This site on a MoaD/ThiS family protein from a Deltaproteobacteria bacterium poses a mixed chemical problem. Its strands expose greasy side chains, a neighbouring helix offers polar groups, and its chain ends in a glycine-rich tail that is mostly bare backbone. A binder has to cover the greasy parts without stranding polar groups away from water. Ours is a nanobody, numbered sequentially along its chain rather than by an antibody scheme. Every structure and outcome here is computed, so all that is said about binding is a prediction.

Target: MSIRVRFLSAFQDLTEGRKVFTVEGDRVLSALQDLEGQVPGLREKLRLSEGTIHPAYHLFLLRKGRQLLCQDLHQALEDGDELVITPVISGG

Starting nanobody: QVQLVESGGGLVQAGGSLRLSCAASGYTHSIEIMGWYRQAPGKERELVAGIIVSLGITYYADSVKGRFTISRDNAKNTVYLQMNSLKPEDTAVYYCAALDESGTGDLYWGQGTQVTVSS

In silico complex, binder last:
């Protein structure tokens, strides 16, 4: 299914200013894999391992007006879901 | 140049509550993320809570979940931290931080407000 993925401005160099992508996937991980094929360098920046997001970032799932912090990349996606990739503000 | 001004710190007994405020001004780009950090003497600065302004998405450190609430005044770039059930280990200087939409990745910091929780 087609899923929208939104980046915050901290990623603008990797995305060349594009904030929203459409990806194919039935699970969070498969959607991220498709996104990584569209955005060179994203996997190295975003993921610590195959099933783990680097702790410098949060991945949120927006579903029917609700938000969920994604901690399990094997979570199934539903029609109308959106993913949001954001930096965690770090203290230095 | 973005300026952040914290207020609301003080001395409170354990189990009490405080509400911190942070007002942003001087920005030329929309503020994208605002948040609260804290630093206790001899410790590193740590995340407490954050909010993604345009989406209303909030997040918290595990140590404060269920006790602290971050919120925002939609008419202003002002965020609040409601701190309930305070413990002595919450004693720290609390800093407001912001990230704007410029894409530089530069963080803006306030000067901090002291919170002291007595037993």
């Amino acid at each position: 299914m087609s899923i929208r993925v939104r980046f915050l401005s901290a990623f603008q160099d990797l995305t060349e200013g594009r904030k929203v992508f459409t990806v194919e996937g039935d699970r969070v991980l498969s959607a991220l894999q498709d996104l990584e094929g569209q955005v060179p360098g994203l996997r190295e920046k975003l993921r610590l391992s195959e099933g783990t997001i680097h702790p410098a970032y949060h991945l949120f799932l927006l579903r029917k007006g609700r938000q969920l912090l994604c901690q399990d990349l094997h979570q199934a996606l539903e029609d109308g879901d959106e993913l949001v990739i954001t930096p965690v503000i770090s203290g230095g | 140049q973005v300026q952040l001004v914290e207020s609301g710190g003080g001395l409170v007994q354990a189990g009490g509550s405080l509400r911190l405020s942070c007002a942003a001004s001087g920005y030329t780009h929309s503020i994208e993320i605002m948040g609260w950090y804290r630093q206790a003497p001899g410790k590193e600065r740590e995340l407490v809570a954050g909010i993604i302004v345009s989406l209303g998405i909030t997040y918290y450190a595990d140590s404060v979940k269920g006790r602290f609430t971050i919120s925002r005044d939609n008419a202003k770039n002002t965020v609040y931290l409601q701190m309930n059930s305070l413990k002595p280990e919450d004693t720290a200087v609390y800093y407001c931080a912001a990230l704007d939409e410029s894409g530089t990745g530069d963080l803006y910091w306030g000067q901090g407000t002291q919170v002291t929780v007595s037993s």

Each design is made from, and compared with, the current lead, which at first is the starting nanobody. Substitutions are always in the binder.

## Design 1: E32K

E32K reverses a charge in CDR1, where Glu32 rests against the target's Leu8 and Ser9 and hydrogen bonds to both the side chain and backbone of Ser9. The design ranks far lower and is dropped. No reliable pose emerges, but lysine cannot accept hydrogen bonds as a carboxylate does, which probably costs the hold on Ser9.

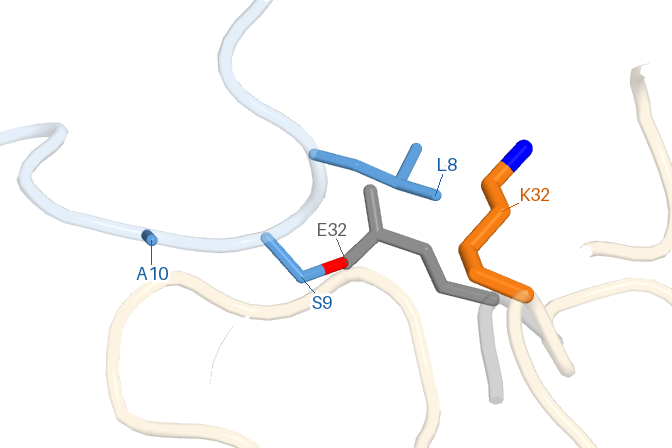
E32K beside the target's Leu8, Ser9 and Ala10, with the old side chain gray, the new one orange and target residues blue. Throughout, dashed lines are the polar contacts of just the one model drawn; some don't hold up in repeat predictions, and the text doesn't count them.

## Design 2: E101N+G103P

E101N+G103P alters two CDR3 residues that only graze the target's Ser9 and Gln12. The pair ranks lower, so the lead stays. The complex is too uncertain to read, and such faint original contacts do not explain the result.

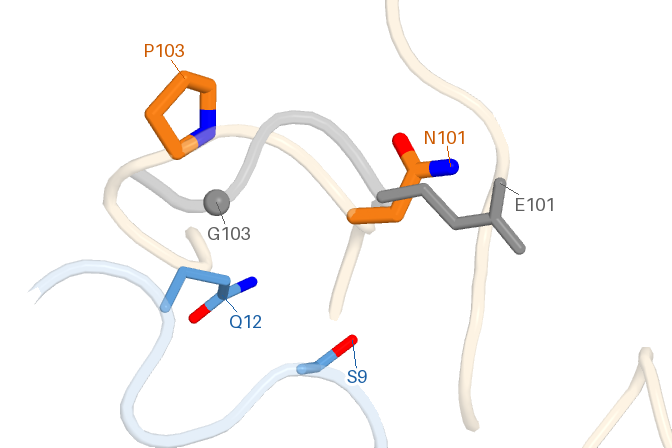
E101N+G103P near the target's Ser9 and Gln12.

## Design 3: I33V+L99R

In I33V+L99R, the CDR1 residue Ile33 lies against the target's Leu8, Pro87 and Ile89, while Leu99 in CDR3 just reaches Pro87. This design ranks lower and is set aside. It has no dependable pose. Either trimming a nonpolar side chain or bringing a charge to this greasy patch could be responsible.

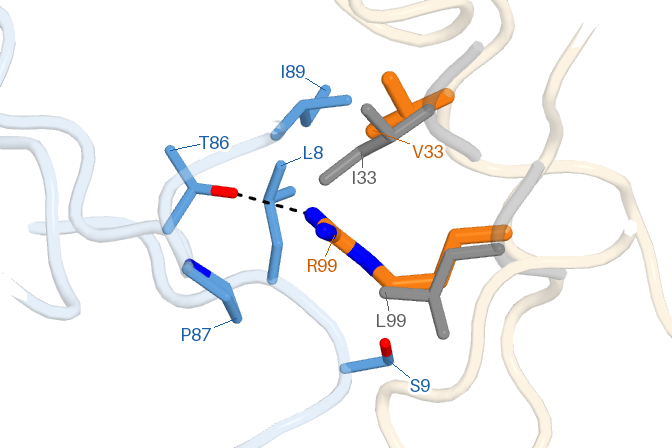
I33V+L99R with the target's Leu8, Pro87 and Ile89.

## Design 4: Y59N+S102Y

Y59N+S102Y replaces Tyr59 of CDR2, which leans on the target's His58 and Phe60, and Ser102, whose backbone hydrogen bonds to the target's Gln12. It ranks lower and is not kept. The binder cannot be placed with confidence; losing ring-to-ring contact is a plausible cause, as is added bulk at 102.

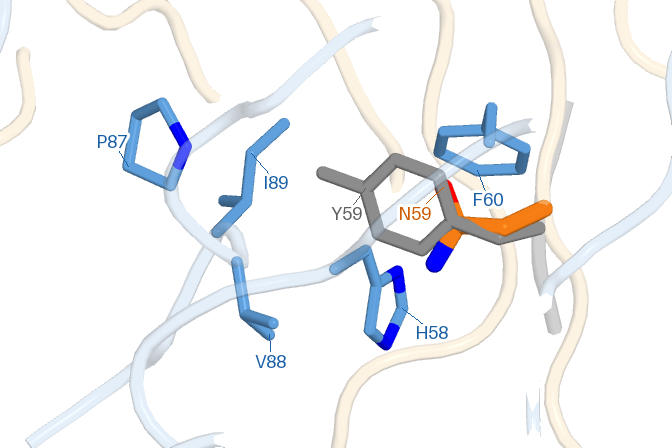
Y59N beside the target's His58 and Phe60.

## Design 5: E32G+I33T+G56V

E32G+I33T+G56V changes the Glu32 that bonds to the target's Ser9, the Ile33 that covers its nonpolar patch, and Gly56, which skims its Gln67. The lead remains, as the variant ranks lower. No trustworthy pose results. Deleting the carboxylate and making its neighbour smaller and more polar may weaken CDR1 twice over, though valine could also contribute.

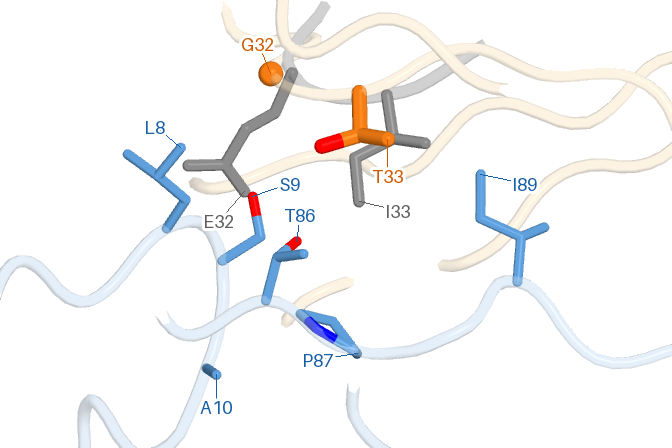
I33T and E32G with the target's Leu8, Ser9, Pro87 and Ile89.

## Design 6: I33K+L55F

I33K+L55F revisits Ile33, on the target's Leu8, Pro87 and Ile89, and enlarges Leu55, which sits on the target's Arg6 and Val84. It ranks lower and is discarded. The pose is again uncertain. Burying lysine's charge is probably costly, but phenylalanine may also fit poorly.

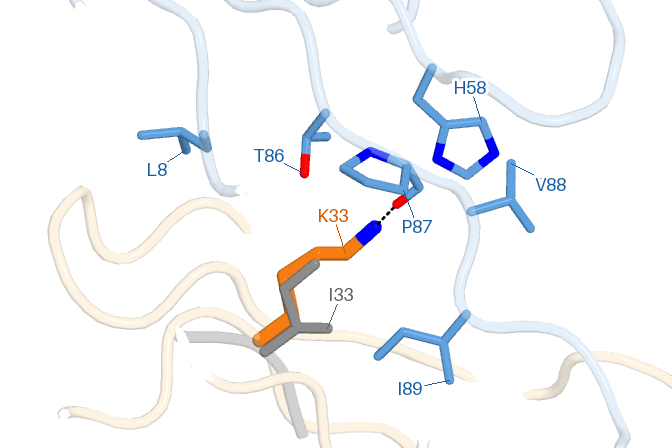
I33K among the target's Leu8, Pro87 and Ile89.

## Design 7: L99M+E101D

L99M+E101D makes conservative changes to Leu99, in faint contact with the target's Pro87, and Glu101, at the fringe of its Ser9 and Gln12. The design ranks higher and becomes the current lead.

Met99 settles on the target's Pro87 and Ile89, and the backbone of Asp101 hydrogen bonds to its Ser9. In the binder's framework, Trp109 gains contact with Ile89, while Tyr37 lets go of the target's Ser90. Flexible methionine may follow the greasy surface better than branched leucine, although the two substitutions cannot be credited separately.

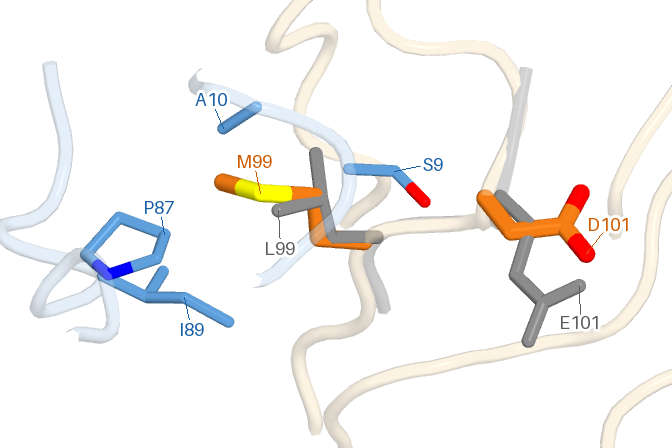
L99M+E101D with the target's Ser9, Pro87 and Ile89.

## Design 8: I57T+A97Q+D101S

I57T+A97Q+D101S touches three regions of the target: Ile57 covers its Phe60, Leu62, Gln67 and Val84, Ala97 meets its Ile89, and the Asp101 backbone bonds to its Ser9. The result ranks far lower and is abandoned. With no credible pose, we can only suspect that two polar replacements suit their largely nonpolar surroundings badly.

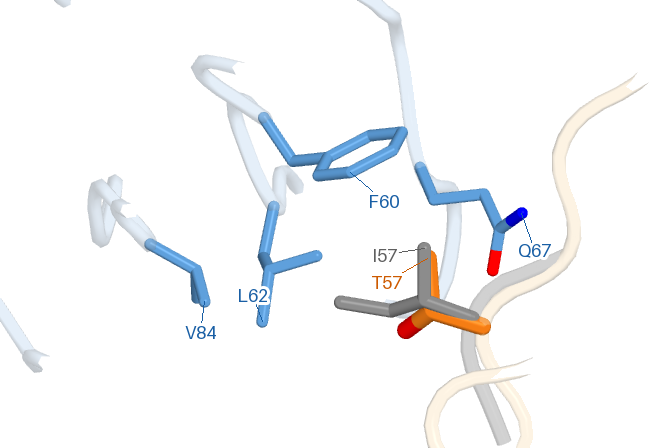
I57T, laid onto the earlier design's pose, with the target's Phe60, Leu62, Gln67 and Val84.

## Design 9: G56N+G103P+L107E

In G56N+G103P+L107E, Gly56 brushes the target's Gln67, Gly103 brushes its Ser9, Ala10 and Gln12, and Leu107 in CDR3 rests on its Ile89. This combination ranks higher and takes over as the lead.

Glu107 keeps the Ile89 contact and adds hydrogen bonds to the target's Ser90 side chain and the backbone of Ser90, Gly91 and Gly92. Pro103 now presses on Gln12, while Asn56 remains marginal. A carboxylate is a natural partner for exposed backbone NH groups, making Glu107 the likeliest contributor, though it is not tested alone. G103P also appears in design 2, so its company evidently matters.

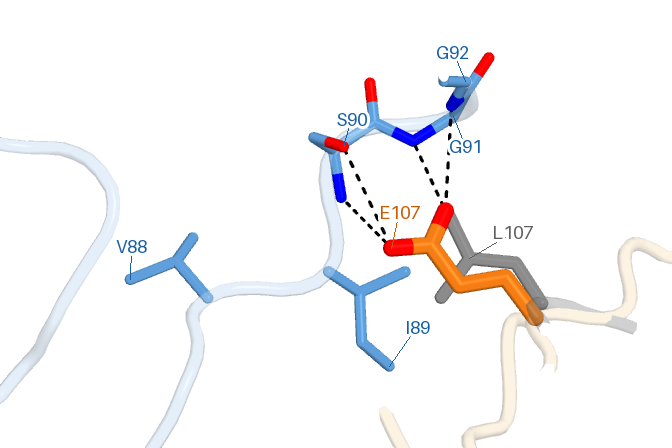
L107E along the target's Ile89, Ser90, Gly91 and Gly92.

## Design 10: T58S+G105L

T58S+G105L alters Thr58, whose backbone bonds to the target's Gln67, and Gly105, which hardly reaches its Ala10. The design ranks lower, leaving the lead unchanged.

Ser58 retains the bond, and Leu105 lands on the target's Ser9 and Pro87. However, the binder's Glu32 loses its packing against Leu8 and Ser9 and its bond to the Ser9 backbone. The leucine may be crowding out an existing anchor.

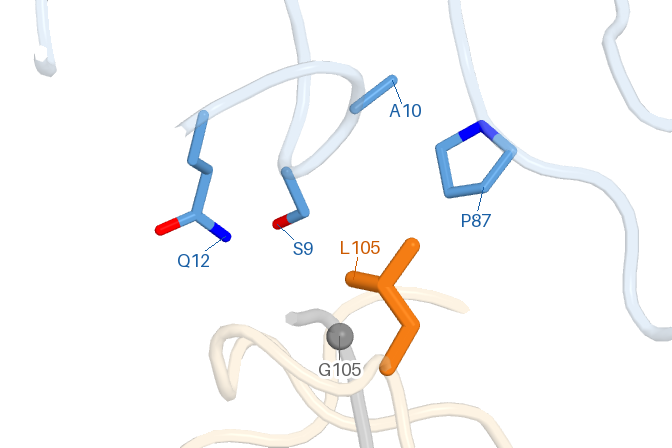
G105L near the target's Ser9, Ala10 and Pro87.

## Design 11: S54D

S54D adds a charge in CDR2 at a residue with no persistent target contact. It ranks higher and is carried forward. Asp54 makes no lasting contact either, though the binder's Thr58 gains a hydrogen bond to the target's Gln67. The effect is probably indirect, perhaps through loop shape or long-range electrostatics.

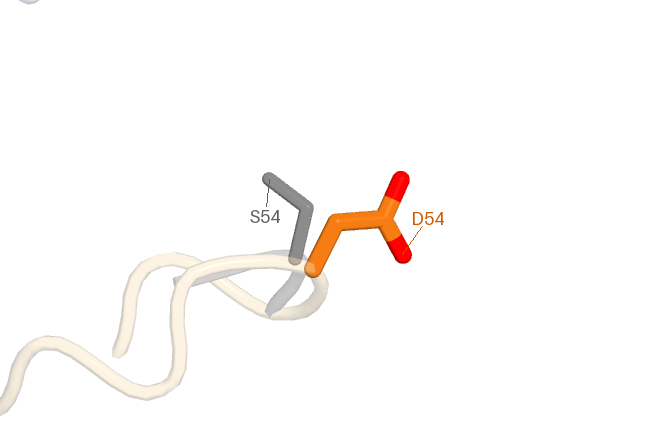
S54D, with no target residue close enough to be drawn.

## Design 12: I52S+P103Y

I52S+P103Y shrinks Ile52, which lies on the target's Leu8, Phe60 and Thr86, and enlarges Pro103, which in this lead only skirts its Ser9, Ala10, Gln12 and Asp13. The variant ranks far lower and is dropped.

Tyr103 packs against Gln12 and Asp13 and bonds to the Gln12 backbone, but Ser52 keeps only a trace of contact with Leu8. Other contacts shift too, and the binder's Leu55 leaves the target's Arg6. Gains at the polar rim apparently cannot pay for lost nonpolar packing, although tyrosine may itself disturb the fit.

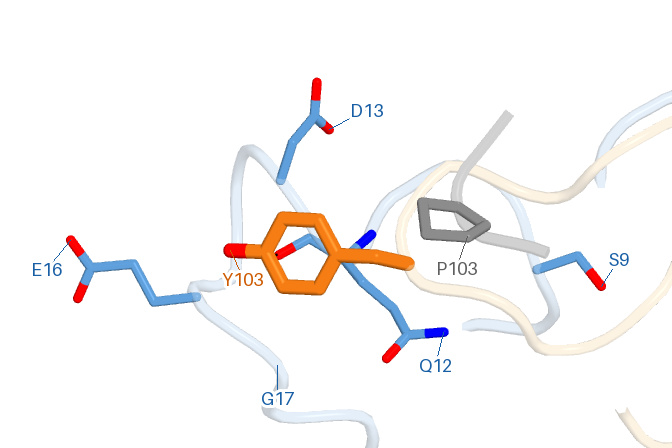
P103Y beside the target's Ser9, Gln12 and Asp13.

## Design 13: N56E+S102F+E107L

N56E+S102F+E107L changes Asn56 and Ser102, which lightly touch the target's Gln67 and helix respectively, and Glu107, which rests on its Ile89 and bonds to Ser90 and Gly91. It ranks lower, and the lead holds.

Leu107 still meets Ile89 but cannot make those bonds. Glu56 stays marginal and Phe102 finds no steady partner. Despite new contacts elsewhere, including the binder's Arg45 on the target's Gly91, the lost tail bonds are the most likely explanation.

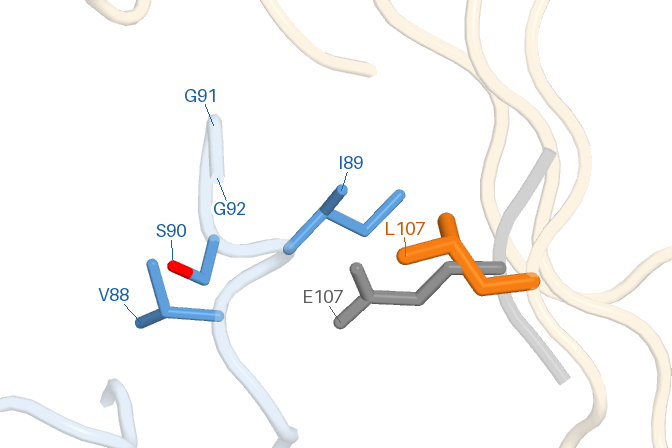
E107L along the target's Ile89, Ser90 and Gly91.

## Design 14: I57V+E107K

I57V+E107K shortens Ile57, on the target's Phe60, Leu62, Gln67 and Val84, and reverses the charge of Glu107, bonded to its tail. This one ranks far lower and is rejected. Val57 no longer reaches Val84, and Lys107 keeps the Ile89 contact without the hydrogen bonds. Both may matter: valine covers less surface, and an amine is a poor partner for backbone NH groups.

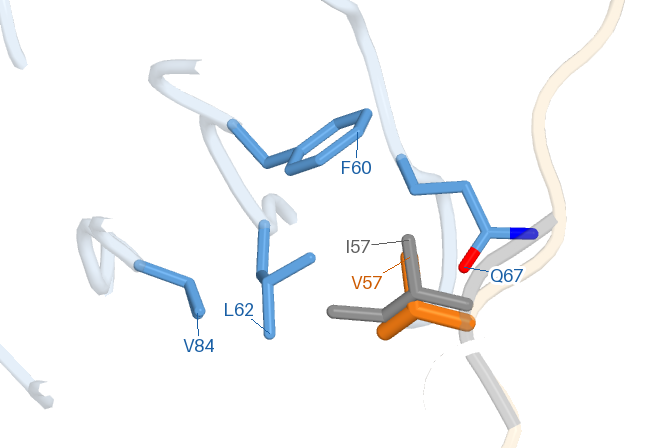
I57V with the target's Phe60, Leu62, Gln67 and Val84.

## Design 15: T58S+D101E

T58S+D101E modifies Thr58, hydrogen bonded to the target's Gln67, and Asp101, whose backbone now bonds to its Gln12. Small as these changes are, the design ranks lower and is not retained. Glu101 preserves the backbone bond, whereas Ser58 only grazes Gln67. Threonine's branching may help hold its position, though the longer acid at 101 could share the blame.

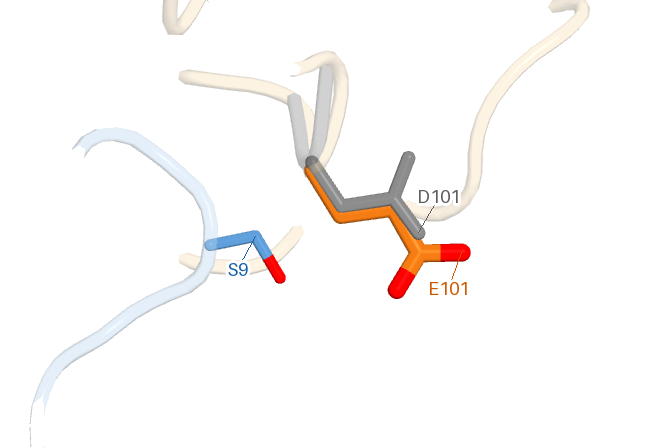
D101E near the target's Ser9.

## Design 16: H29D+M34N

H29D+M34N replaces two CDR1 residues, neither in steady contact with the target. The design ranks higher and is the new lead. Neither Asp29 nor Asn34 engages the target, so contacts do not explain the gain; a change in loop conformation or overall charge is possible.

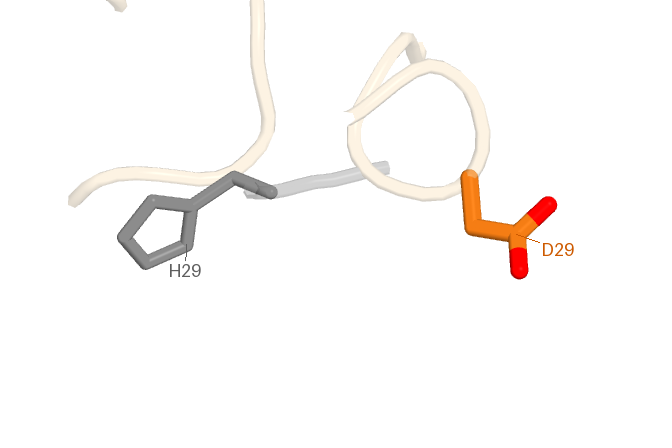
H29D, with the old binder laid onto the new pose and no target residue close enough to be drawn.

## Design 17: Y59D

Y59D exchanges the ring that lies on the target's His58 and Phe60 for a short acid. It ranks lower, so Tyr59 stays. Asp59 still touches Phe60 but loses His58. Because this substitution comes alone, it is direct evidence that the predictions prefer tyrosine here, probably for its broad aromatic face.

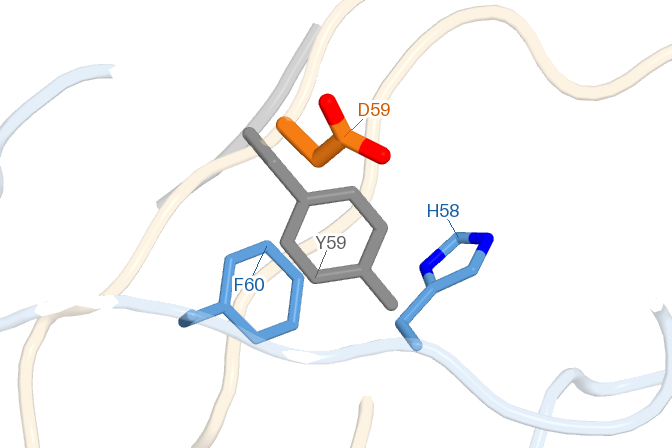
Y59D beside the target's His58 and Phe60.

## Design 18: I52Q+S102N+E107Y

I52Q+S102N+E107Y replaces Ile52, on the target's Leu8 and Thr86, Ser102, at the edge of its helix, and Glu107, bonded to its Ser90 and Gly91. The design ranks far lower and goes no further. No convincing pose is found. Making 52 polar while removing the acid at 107 plausibly undermines two separate parts of the interface.

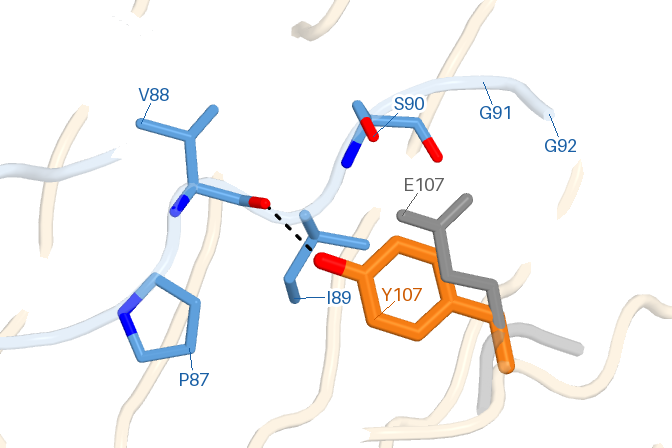
E107Y by the target's Ile89, Ser90, Gly91 and Gly92.

## Design 19: I33V+Y59G

I33V+Y59G trims Ile33, on the target's Leu8, Pro87 and Ile89, and strips away the Tyr59 side chain from its His58 and Phe60. The lead is kept, since this variant ranks far lower. Val33 reaches only Ile89, and Gly59 has no lasting contact. Both changes uncover target surface, which probably explains the large drop.

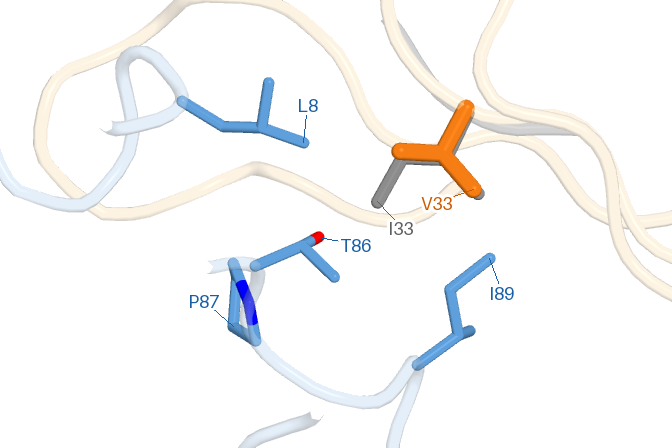
I33V with the target's Leu8, Pro87 and Ile89.

## What the target wants

The best design overall is design 16, which carries H29D+M34N+S54D+G56N+L99M+E101D+G103P+L107E. It ranks far higher than the start, and its interface is predicted with confidence.

Final nanobody: QVQLVESGGGLVQAGGSLRLSCAASGYTDSIEINGWYRQAPGKERELVAGIIVDLNITYYADSVKGRFTISRDNAKNTVYLQMNSLKPEDTAVYYCAAMDDSPTGDEYWGQGTQVTVSS

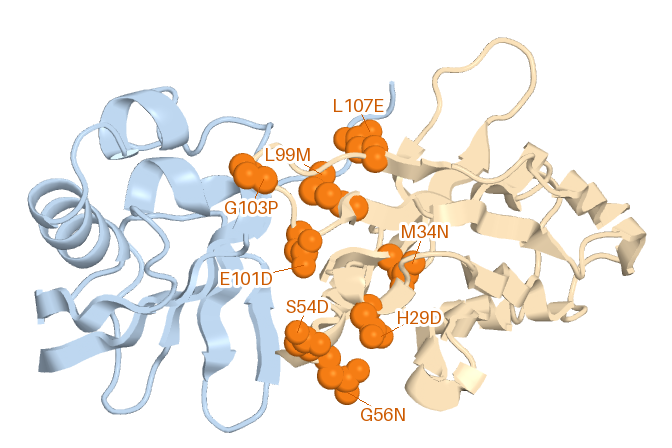
The whole final complex, with the target pale blue, the binder pale orange and side chains that differ from the start as orange spheres.

The predictions favor full nonpolar coverage of the target's strands and the start of its tail. The binder's Ile33 and Met99 share Pro87 and Ile89, Ile33 and Ile52 cover Leu8, and Leu55 and Ile57 meet at Val84, with Ile57 extending over Phe60 and Leu62. Tyr59 supplies a ring for the target's His58 and Phe60, while the binder's Tyr37, Ala97 and Trp109 surround Ile89.

Around this core, they favor well-placed polar groups. The binder's Glu32 bonds to the target's Ser9 and, in the final model, forms a salt bridge with its Lys19. Glu107 takes up the backbone of the target's tail, Thr58 bonds to its Gln67, and Asp101 and Pro103 meet its Gln12. Designs adding acids at binder positions 29 and 54 also fare well, for reasons the contacts leave open.

The predictions disfavor lysine at 32 or 107, smaller or polar residues at 33, 52 and 57, loss of the ring at 59, and bulky additions to CDR3 that come at the cost of established contacts. Most of these lessons come from combined substitutions, so the evidence is firmest for Glu32, Asp54 and Tyr59, each tested in a single change.